# A nanobody against the helical face of a lactose-specific IIA protein

A methionine stood out on the helical surface of the target, its flexible, nonpolar side chain met by two loops of the starting binder. The target was the lactose-specific IIA component of the phosphotransferase system from Lactobacillales, and the binder was a 124-residue nanobody. All structures and binding effects described here were predicted by computation, and none was measured.

Target sequence: MELGISRDQLTTISMNVILHAGNARDLNMSALDMLAKSDKDYDEIKRKMDSARKEINQAHKLQTDMIQLEANDKEVPFSVLFIHAQDTLMTITSEVMMTEKIVTILKNLEE

Starting nanobody: QVQLQESGGGLVQPGGSLRLSCAASGFTSSYSAMSWVRQAPEKGLEWVSTIIDGGLFTYYKDSVKGRFTVSRDNAKNTLYLQMNSLKPEDAAQYYCARLFRIDLSSGEFEILLRGQGTQVTVSS

Backbone model:
């Protein structure tokens, strides 16, 4: 099996997944703080959630590129950091999805 | 208002130590990766260290590994850089930063947010 990526390249990818995921979490938590207020600005909440999704999409593309290497019979070295980066991304993606559902629920209850 | 404020720079002899601080305000810094970058006179910005996952993982430029320690106090929303065994080549303006992107092989990075910096001078 041919090596598809070096360990140094995989470390760089892993760091960037974590950077983008963390930026998404910051935006998502800011949106949740706004949702907790009685006077909610749903337009600004949506802008924050859209920005969080853009950060997740950047991180997800990096992860998907690595999956495609293995699907094409290229070796991706074992990396605990890369595993952690994937776990971080998936956890934060779930937080964003739940926040989006909370927004929908709150809007429906207020109608 | 989102801000980063560095402090703790100064003049030190070769082999000496300094501890830099970076106070974050307007956001919770433990949610994101935080970095130290530096700029020597008439040189570009250089990545020094990154701390992620609330302090569980730390990464260093090879030339500072073993001499510098990045850490954080999440309750104070503050990032630290302990610098030991300082060398003349460590003299620079030091910034704490949130990065948008980093390439560890080329040393290229993009800054999302940084402070004003604090000066570290190493001379005998």
């Amino acid at each position: 099996m041919e090596l598809g990526i070096s360990r140094d390249q995989l470390t760089t990818i892993s760091m960037n997944v974590i950077l983008h995921a963390g930026n998404a979490r910051d935006l998502n938590m800011s949106a949740l703080d706004m949702l907790a207020k009685s006077d909610k600005d749903y337009d600004e909440i949506k802008r924050k959630m859209d920005s969080a999704r853009k950060e997740i999409n950047q991180a997800h593309k990096l992860q998907t590129d690595m999956i495609q290497l293995e699907a094409n019979d290229k070796e991706v070295p074992f990396s605990v950091l890369f595993i952690h980066a994937q776990d971080t991304l998936m956890t934060i993606t779930s937080e964003v999805m739940m926040t989006e559902k909370i927004v929908t629920i709150l809007k429906n209850l207020e109608e | 208002q989102v801000q980063l404020q560095e402090s703790g720079g100064g003049l030190v002899q070769p082999g000496g130590s300094l501890r830099l601080s970076c106070a974050a305000s307007g956001f919770t810094s433990s949610y994101s990766a935080m970095s130290w970058v530096r700029q020597a006179p008439e040189k570009g910005l250089e990545w020094v260290s990154t701390i992620i996952d609330g302090g569980l993982f730390t990464y260093y430029k090879d030339s500072v590994k073993g001499r510098f320690t990045v850490s954080r106090d999440n309750a104070k929303n503050t990032l630290y850089l302990q610098m030991n065994s300082l060398k003349p080549e460590d003299a620079a303006q030091y910034y704490c930063a949130r990065l948008f992107r980093i390439d560890l092989s080329s040393g290229e990075f993009e800054i999302l947010l940084r402070g004003q910096g604090t000066q570290v001078t190493v001379s005998s």

Residues are numbered sequentially along each chain, without an antibody numbering scheme. The methionine, target M15, lay against binder T50, Y59 and I102. Further along the helix, target D26 formed a salt bridge with binder R98. Each candidate was made from and compared with the reference, the best design up to that point.

## 1. L99F and D103K

The predicted effect of L99F with D103K, both in CDR3, was negative. Binder L99 had only grazed target L19 and N23, as D103 had target T12. The candidate could not be placed confidently, so whether the larger ring or the reversed charge was responsible remained unclear.

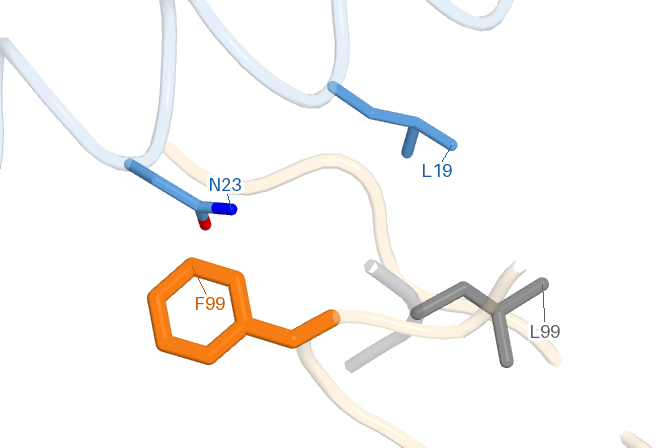
L99F on the reference pose near target L19 and N23, with the old side chain gray, the new one orange and target residues blue. The close-ups each come from a single predicted structure, whose polar contacts are dashed; a bond that most other predictions lack is treated as absent in the text.

## 2. F100S and L112T

The CDR3 edits F100S and L112T left predicted binding about the same, and the reference stayed. Binder S100 replaced ring packing on target H20 with a backbone hydrogen bond, perhaps an even trade. Target N23 lost both its faint contact with binder residue 112 and its hydrogen bond from R98, suggesting that neither was essential.

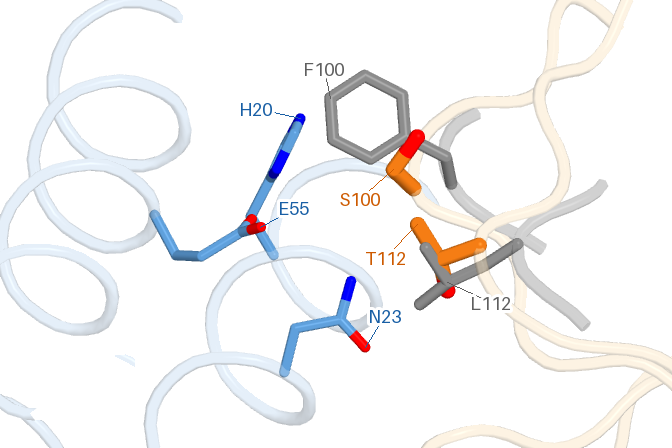
F100S and L112T with target H20, N23 and E55.

## 3. F57H and F100S

Pairing F57H in CDR2 with F100S was predicted to be neutral, and neither edit was kept. The two phenylalanines had rested on target H84 and H20, respectively. Their polar replacements only brushed the target, while binder Y59 gained packing on target T11, which may have compensated.

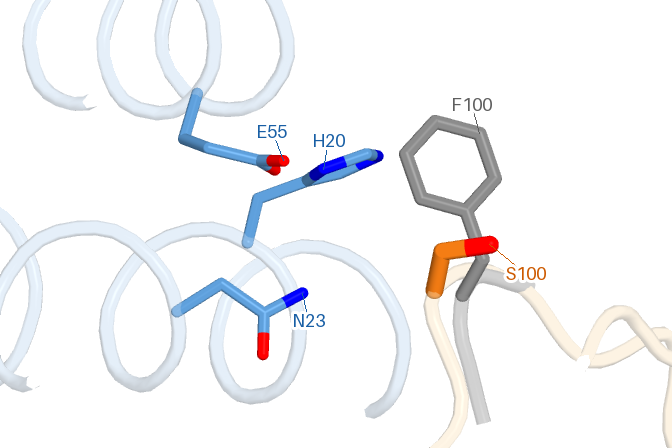
F100S beside target H20, N23 and E55.

## 4. R98A and S105Y

R98A and S105Y, in CDR3, brought a large predicted loss. Binder R98 had supplied the salt bridge to target D26 and a hydrogen bond to N23, whereas S105 had scarcely reached target T12. No reliable pose emerged. Alanine can make neither of arginine's side-chain interactions, although the bulky tyrosine may also have contributed.

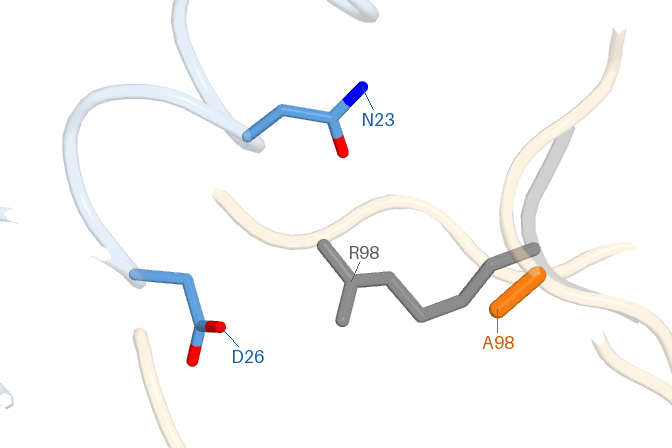
R98A on the reference pose, with target N23 and D26.

## 5. Y31F and Y59F

Y31F in CDR1 and Y59F in CDR2 made no appreciable difference to predicted affinity and were not retained. Binder F31 still lay against target R25, though no longer M29, and F59 preserved the packing on target M15 and L81. In this pose, both tyrosine hydroxyls appeared dispensable.

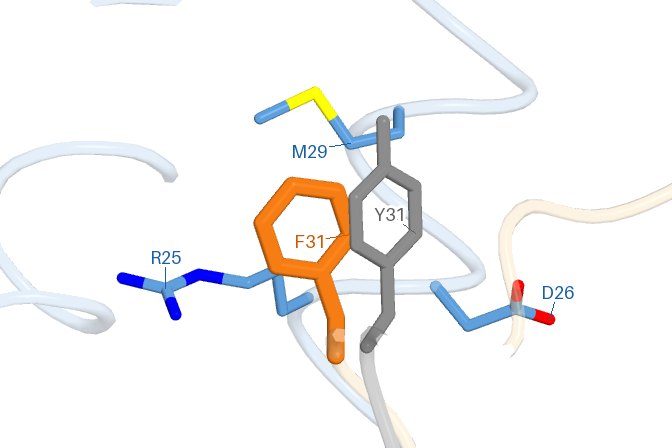
Y31F near target R25, D26 and M29.

## 6. D53E and F100L

With D53E and F100L, modelled binding was essentially unchanged, and the reference stood. In CDR2, the longer E53 kept the hydrogen bond and packing with target H84. Binder L100 still contacted target H20, and Y59 added target T11. Each edit preserved its position's acidic or nonpolar character, which probably explained the tolerance.

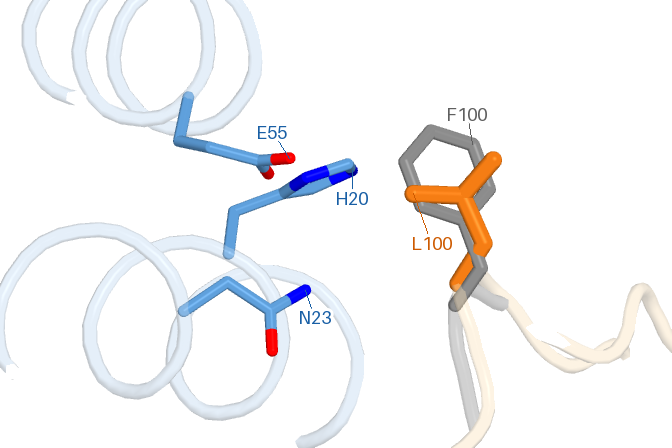
F100L with target H20, N23 and E55.

## 7. T50G and I102L

The candidate carrying T50G and I102L was predicted to bind much more weakly. T50 in CDR2 and I102 in CDR3 had both pressed on target M15, with I102 also touching target L19 and hydrogen-bonding to N16 through its backbone. The new contacts could not be modelled confidently. Removing one side chain and shifting the other's branch point may have spoiled the fit around the methionine.

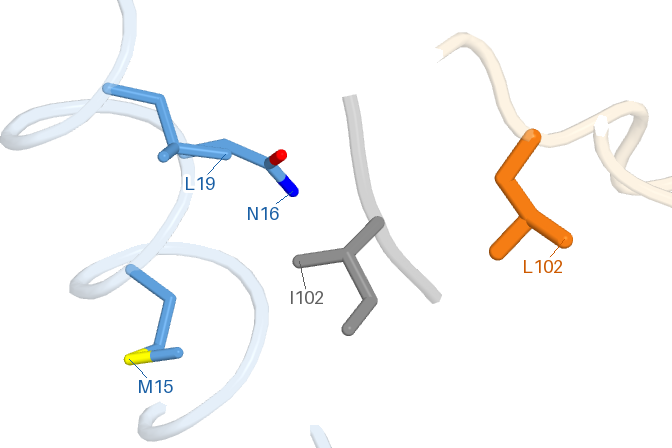
I102L on the reference pose, beside target M15, N16 and L19.

## 8. I52R and R98K

Together, I52R and R98K were expected to reduce affinity sharply. I52 in CDR2 had made a nonpolar contact with target I18, an unfavorable setting for a long, charged arginine. Lysine retained the charge of binder R98 but lacked the guanidinium group suited to engaging both target N23 and D26. Without a dependable pose, either explanation remained possible.

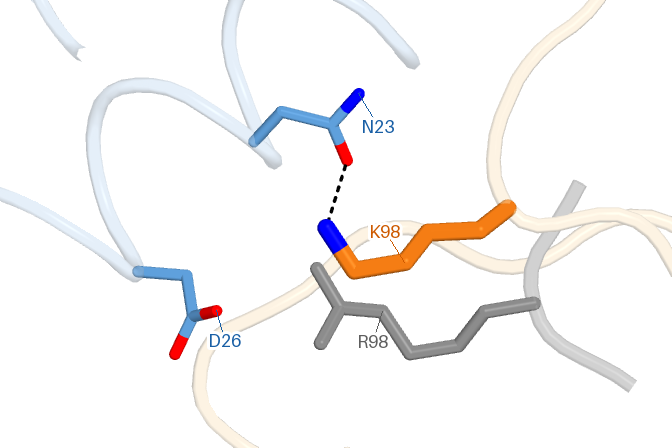
R98K with target N23 and D26.

## 9. S32W and R98D

A predicted loss followed from S32W and R98D. In CDR1, S32 had skimmed target G22, while W32 lay against target D26. Binder D98 lost the salt bridge and hardly reached target N23, and Y31 left target M29. An acid near target D26 was plausibly unfavorable. The tryptophan's packing may explain why the loss was smaller than in the earlier candidates lacking R98.

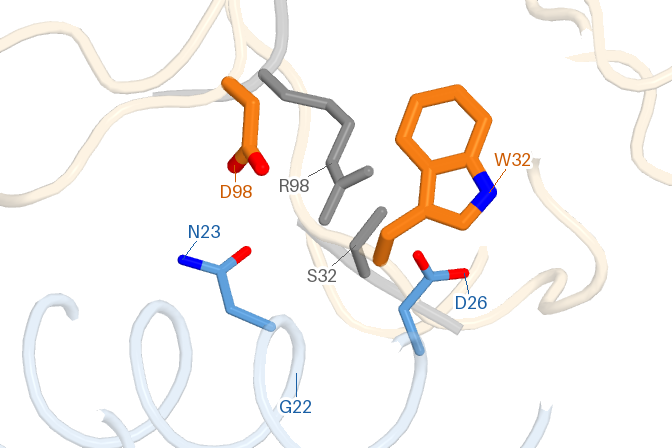
S32W and R98D near target G22, N23 and D26.

## 10. F27L and S32P

The CDR1 edits F27L and S32P produced a predicted gain, and this candidate became the reference. Binder residue 27 remained marginal to target D26, but P32 packed against target I18 and G22, where serine had only grazed the glycine. Glycine leaves room on a helix surface that a compact proline ring could fill, and proline also restricts the loop's backbone.

Neighboring contacts shifted as well. Binder S30 gained a backbone hydrogen bond to target R25, and Y31 exchanged target R25 and M29 for packing on G22 and a hydrogen bond to N23. Binder A33 lost its packing on target L19. The contacts pointed toward the proline, but neither edit was tested alone.

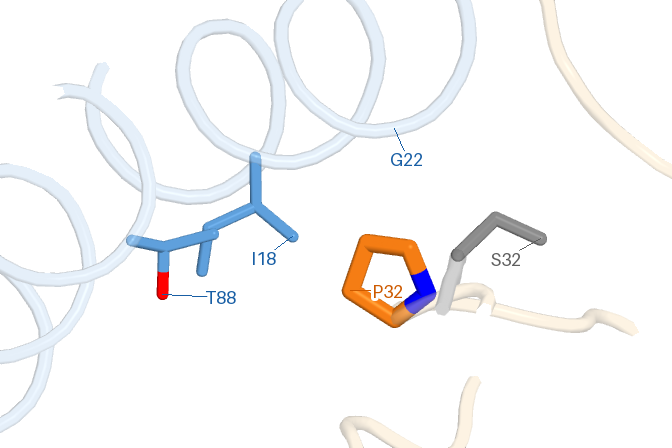
S32P with target I18, G22 and T88, the earlier binder laid onto the new pose.

## 11. P32G and M34W

The predicted effect of P32G with M34W was strongly negative. Binder P32 had covered target I18 and G22, whereas nearby M34 had made no persistent target contact. The candidate had no trustworthy pose. Glycine may have loosened CDR1 while removing its packing, or tryptophan may have crowded the nanobody's own structure.

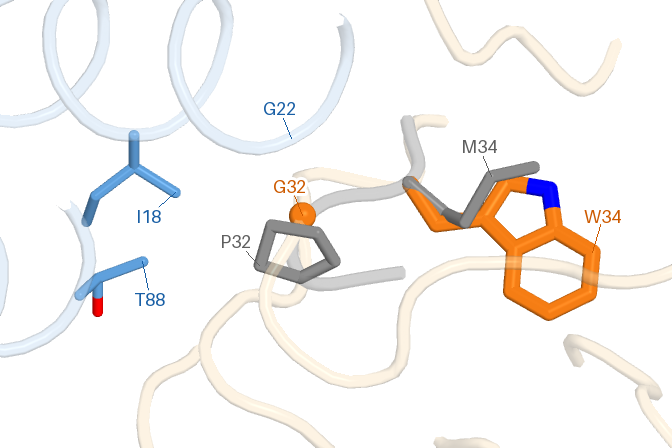
P32G and M34W on the reference pose, with target I18, G22 and T88.

## 12. L99N and L104E

L99N and L104E were expected to reduce affinity greatly. In the current reference, binder L99 rested on target L19, while L104 lay against target T11 and M15 and made a backbone hydrogen bond to T12. No confident arrangement was found for the candidate. An amide and a carboxylate were probably poor substitutes for CDR3 leucines on this largely nonpolar surface.

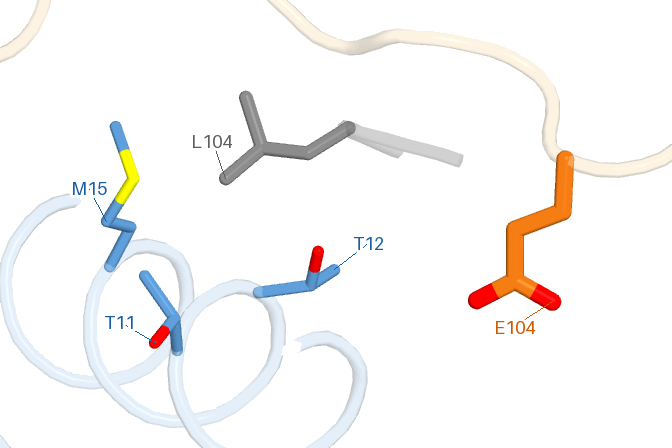
L104E on the reference pose, near target T11, T12 and M15.

## 13. I52N and I102H

Introducing I52N and I102H led to a large predicted loss. The binder's isoleucines had contacted target I18 and M15, respectively, and their replacements could not be positioned reliably. Burying polar groups against such side chains costs hydration with little hydrogen bonding in return, a likely penalty at either position.

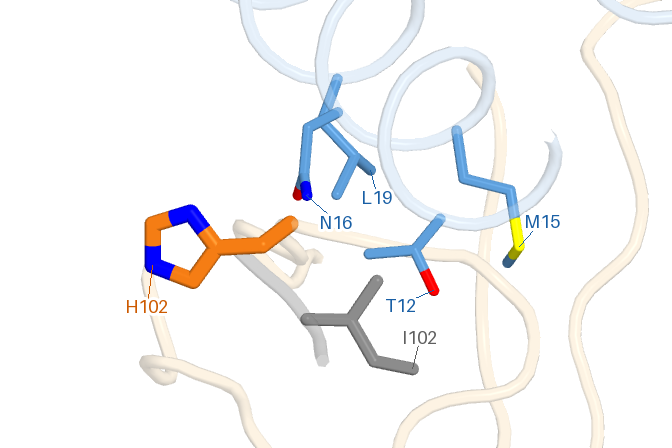
I102H on the reference pose, with target T12, M15, N16 and L19.

## 14. L27F and F57H

With L27F and F57H, the nanobody was predicted to bind far more weakly. The restored F27 made no lasting target contact. Binder F57 had by now spanned target V80, L81 and H84, but H57 only brushed L81. Binder Y31 also lost its contacts with target G22 and N23, as L56 did with target H84.

F57H had been tolerated in candidate 3, so the phenylalanine may have mattered more once it covered a broader patch. Alternatively, the reversion at position 27 may have disturbed CDR1.

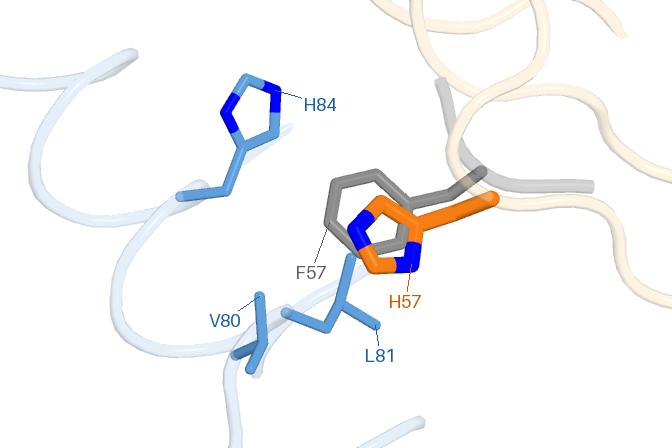
F57H beside target V80, L81 and H84.

## 15. S30E and I102F

S30E combined with I102F had a strongly negative predicted effect. Binder E30 lost serine's packing and backbone hydrogen bond with target R25. F102 contacted target Q9 and I13 in place of M15 and N16, suggesting that the ring did not fit the isoleucine's site. Binder Y31, L56 and L104 lost packing on target D26, H84 and T11, respectively, consistent with a wider displacement.

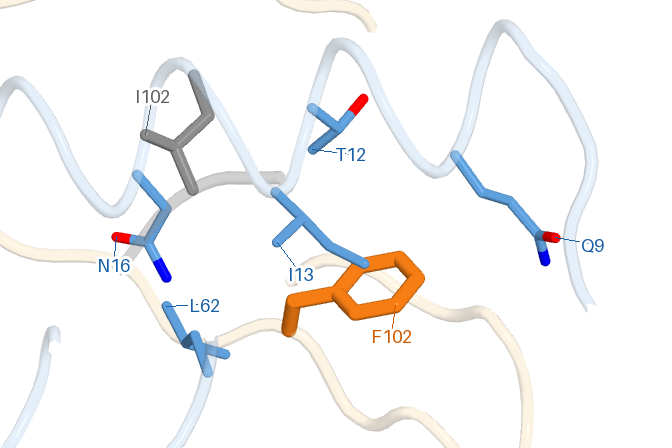
I102F with target Q9, T12, I13 and N16, the earlier binder laid onto the new pose.

## 16. I52M and I102S

A steep predicted loss accompanied I52M and I102S. Binder M52 kept target I18 and reached M15, while S102 retained the backbone hydrogen bond to target N16 but no longer covered M15. Binder P32, L56 and F57 lost packing on target I18, H84 and V80, respectively. The backbone bond apparently could not replace nonpolar bulk at position 102, though M52 may also have unsettled its neighbors.

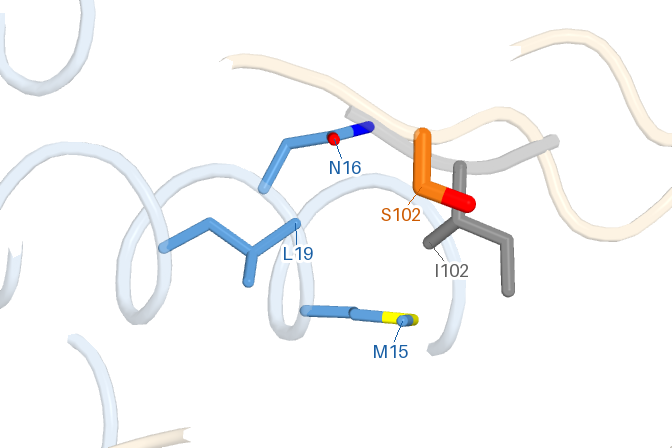
I102S near target M15, N16 and L19.

## 17. G26N and F100Y

G26N and F100Y were expected to enhance affinity, and both were carried forward. In CDR1, binder G26 had just touched target D26, and N26 made no stable target contact. Binder Y100 kept the ring against target H20 and extended its packing to E55. A hydroxyl-bearing ring could suit that polar edge, although no hydrogen bond was identified and an indirect contribution from N26 could not be excluded.

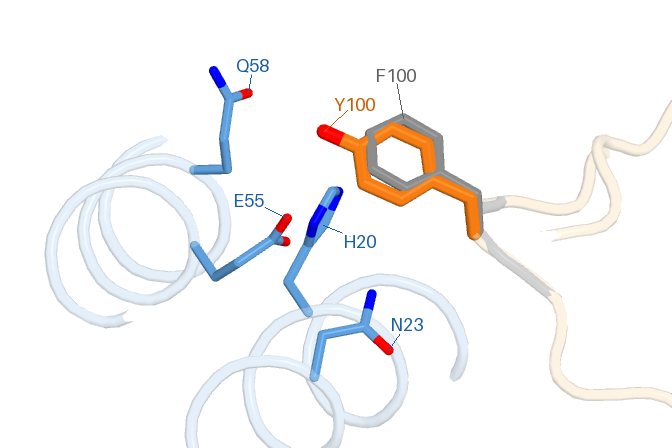
F100Y with target H20, N23, E55 and Q58.

## The final design and the target's preferences

Candidate 17 was the best design overall, carrying G26N, F27L, S32P and F100Y. It was predicted to bind far more tightly than the starting nanobody, with moderate confidence in the modelled interface.

Final sequence: QVQLQESGGGLVQPGGSLRLSCAASNLTSSYPAMSWVRQAPEKGLEWVSTIIDGGLFTYYKDSVKGRFTVSRDNAKNTLYLQMNSLKPEDAAQYYCARLYRIDLSSGEFEILLRGQGTQVTVSS

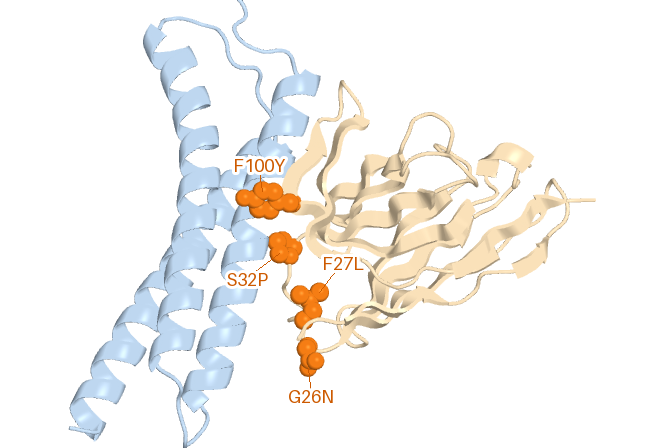
The final complex, with the target pale blue, the binder pale orange and side chains that differ from the start shown as orange spheres.

Because edits came in pairs, preferences at single positions remained inferences. The predictions favored closely fitting, largely nonpolar cover for target M15, I18 and L19, supplied by binder T50, I52, L99, I102 and L104, with CDR3 backbone hydrogen bonds to target T12 and N16. Binder F57 and Y59 extended this cover with aromatic rings around target L81, beside an acid at position 53 that bonded to target H84. The favored design also kept arginine at 98 opposite target D26, placed a compact proline at 32 against target G22 with leucine at 27 in the same loop, and used tyrosine at the otherwise tolerant position 100 to reach target H20 and E55.

The predictions disfavored candidates that put polar or charged side chains at binder positions 52, 99, 102 or 104, replaced R98, or introduced glycine at 32 or 50. Shape appeared to matter alongside hydrophobicity, since every candidate that replaced I102, even with leucine, showed a large predicted loss.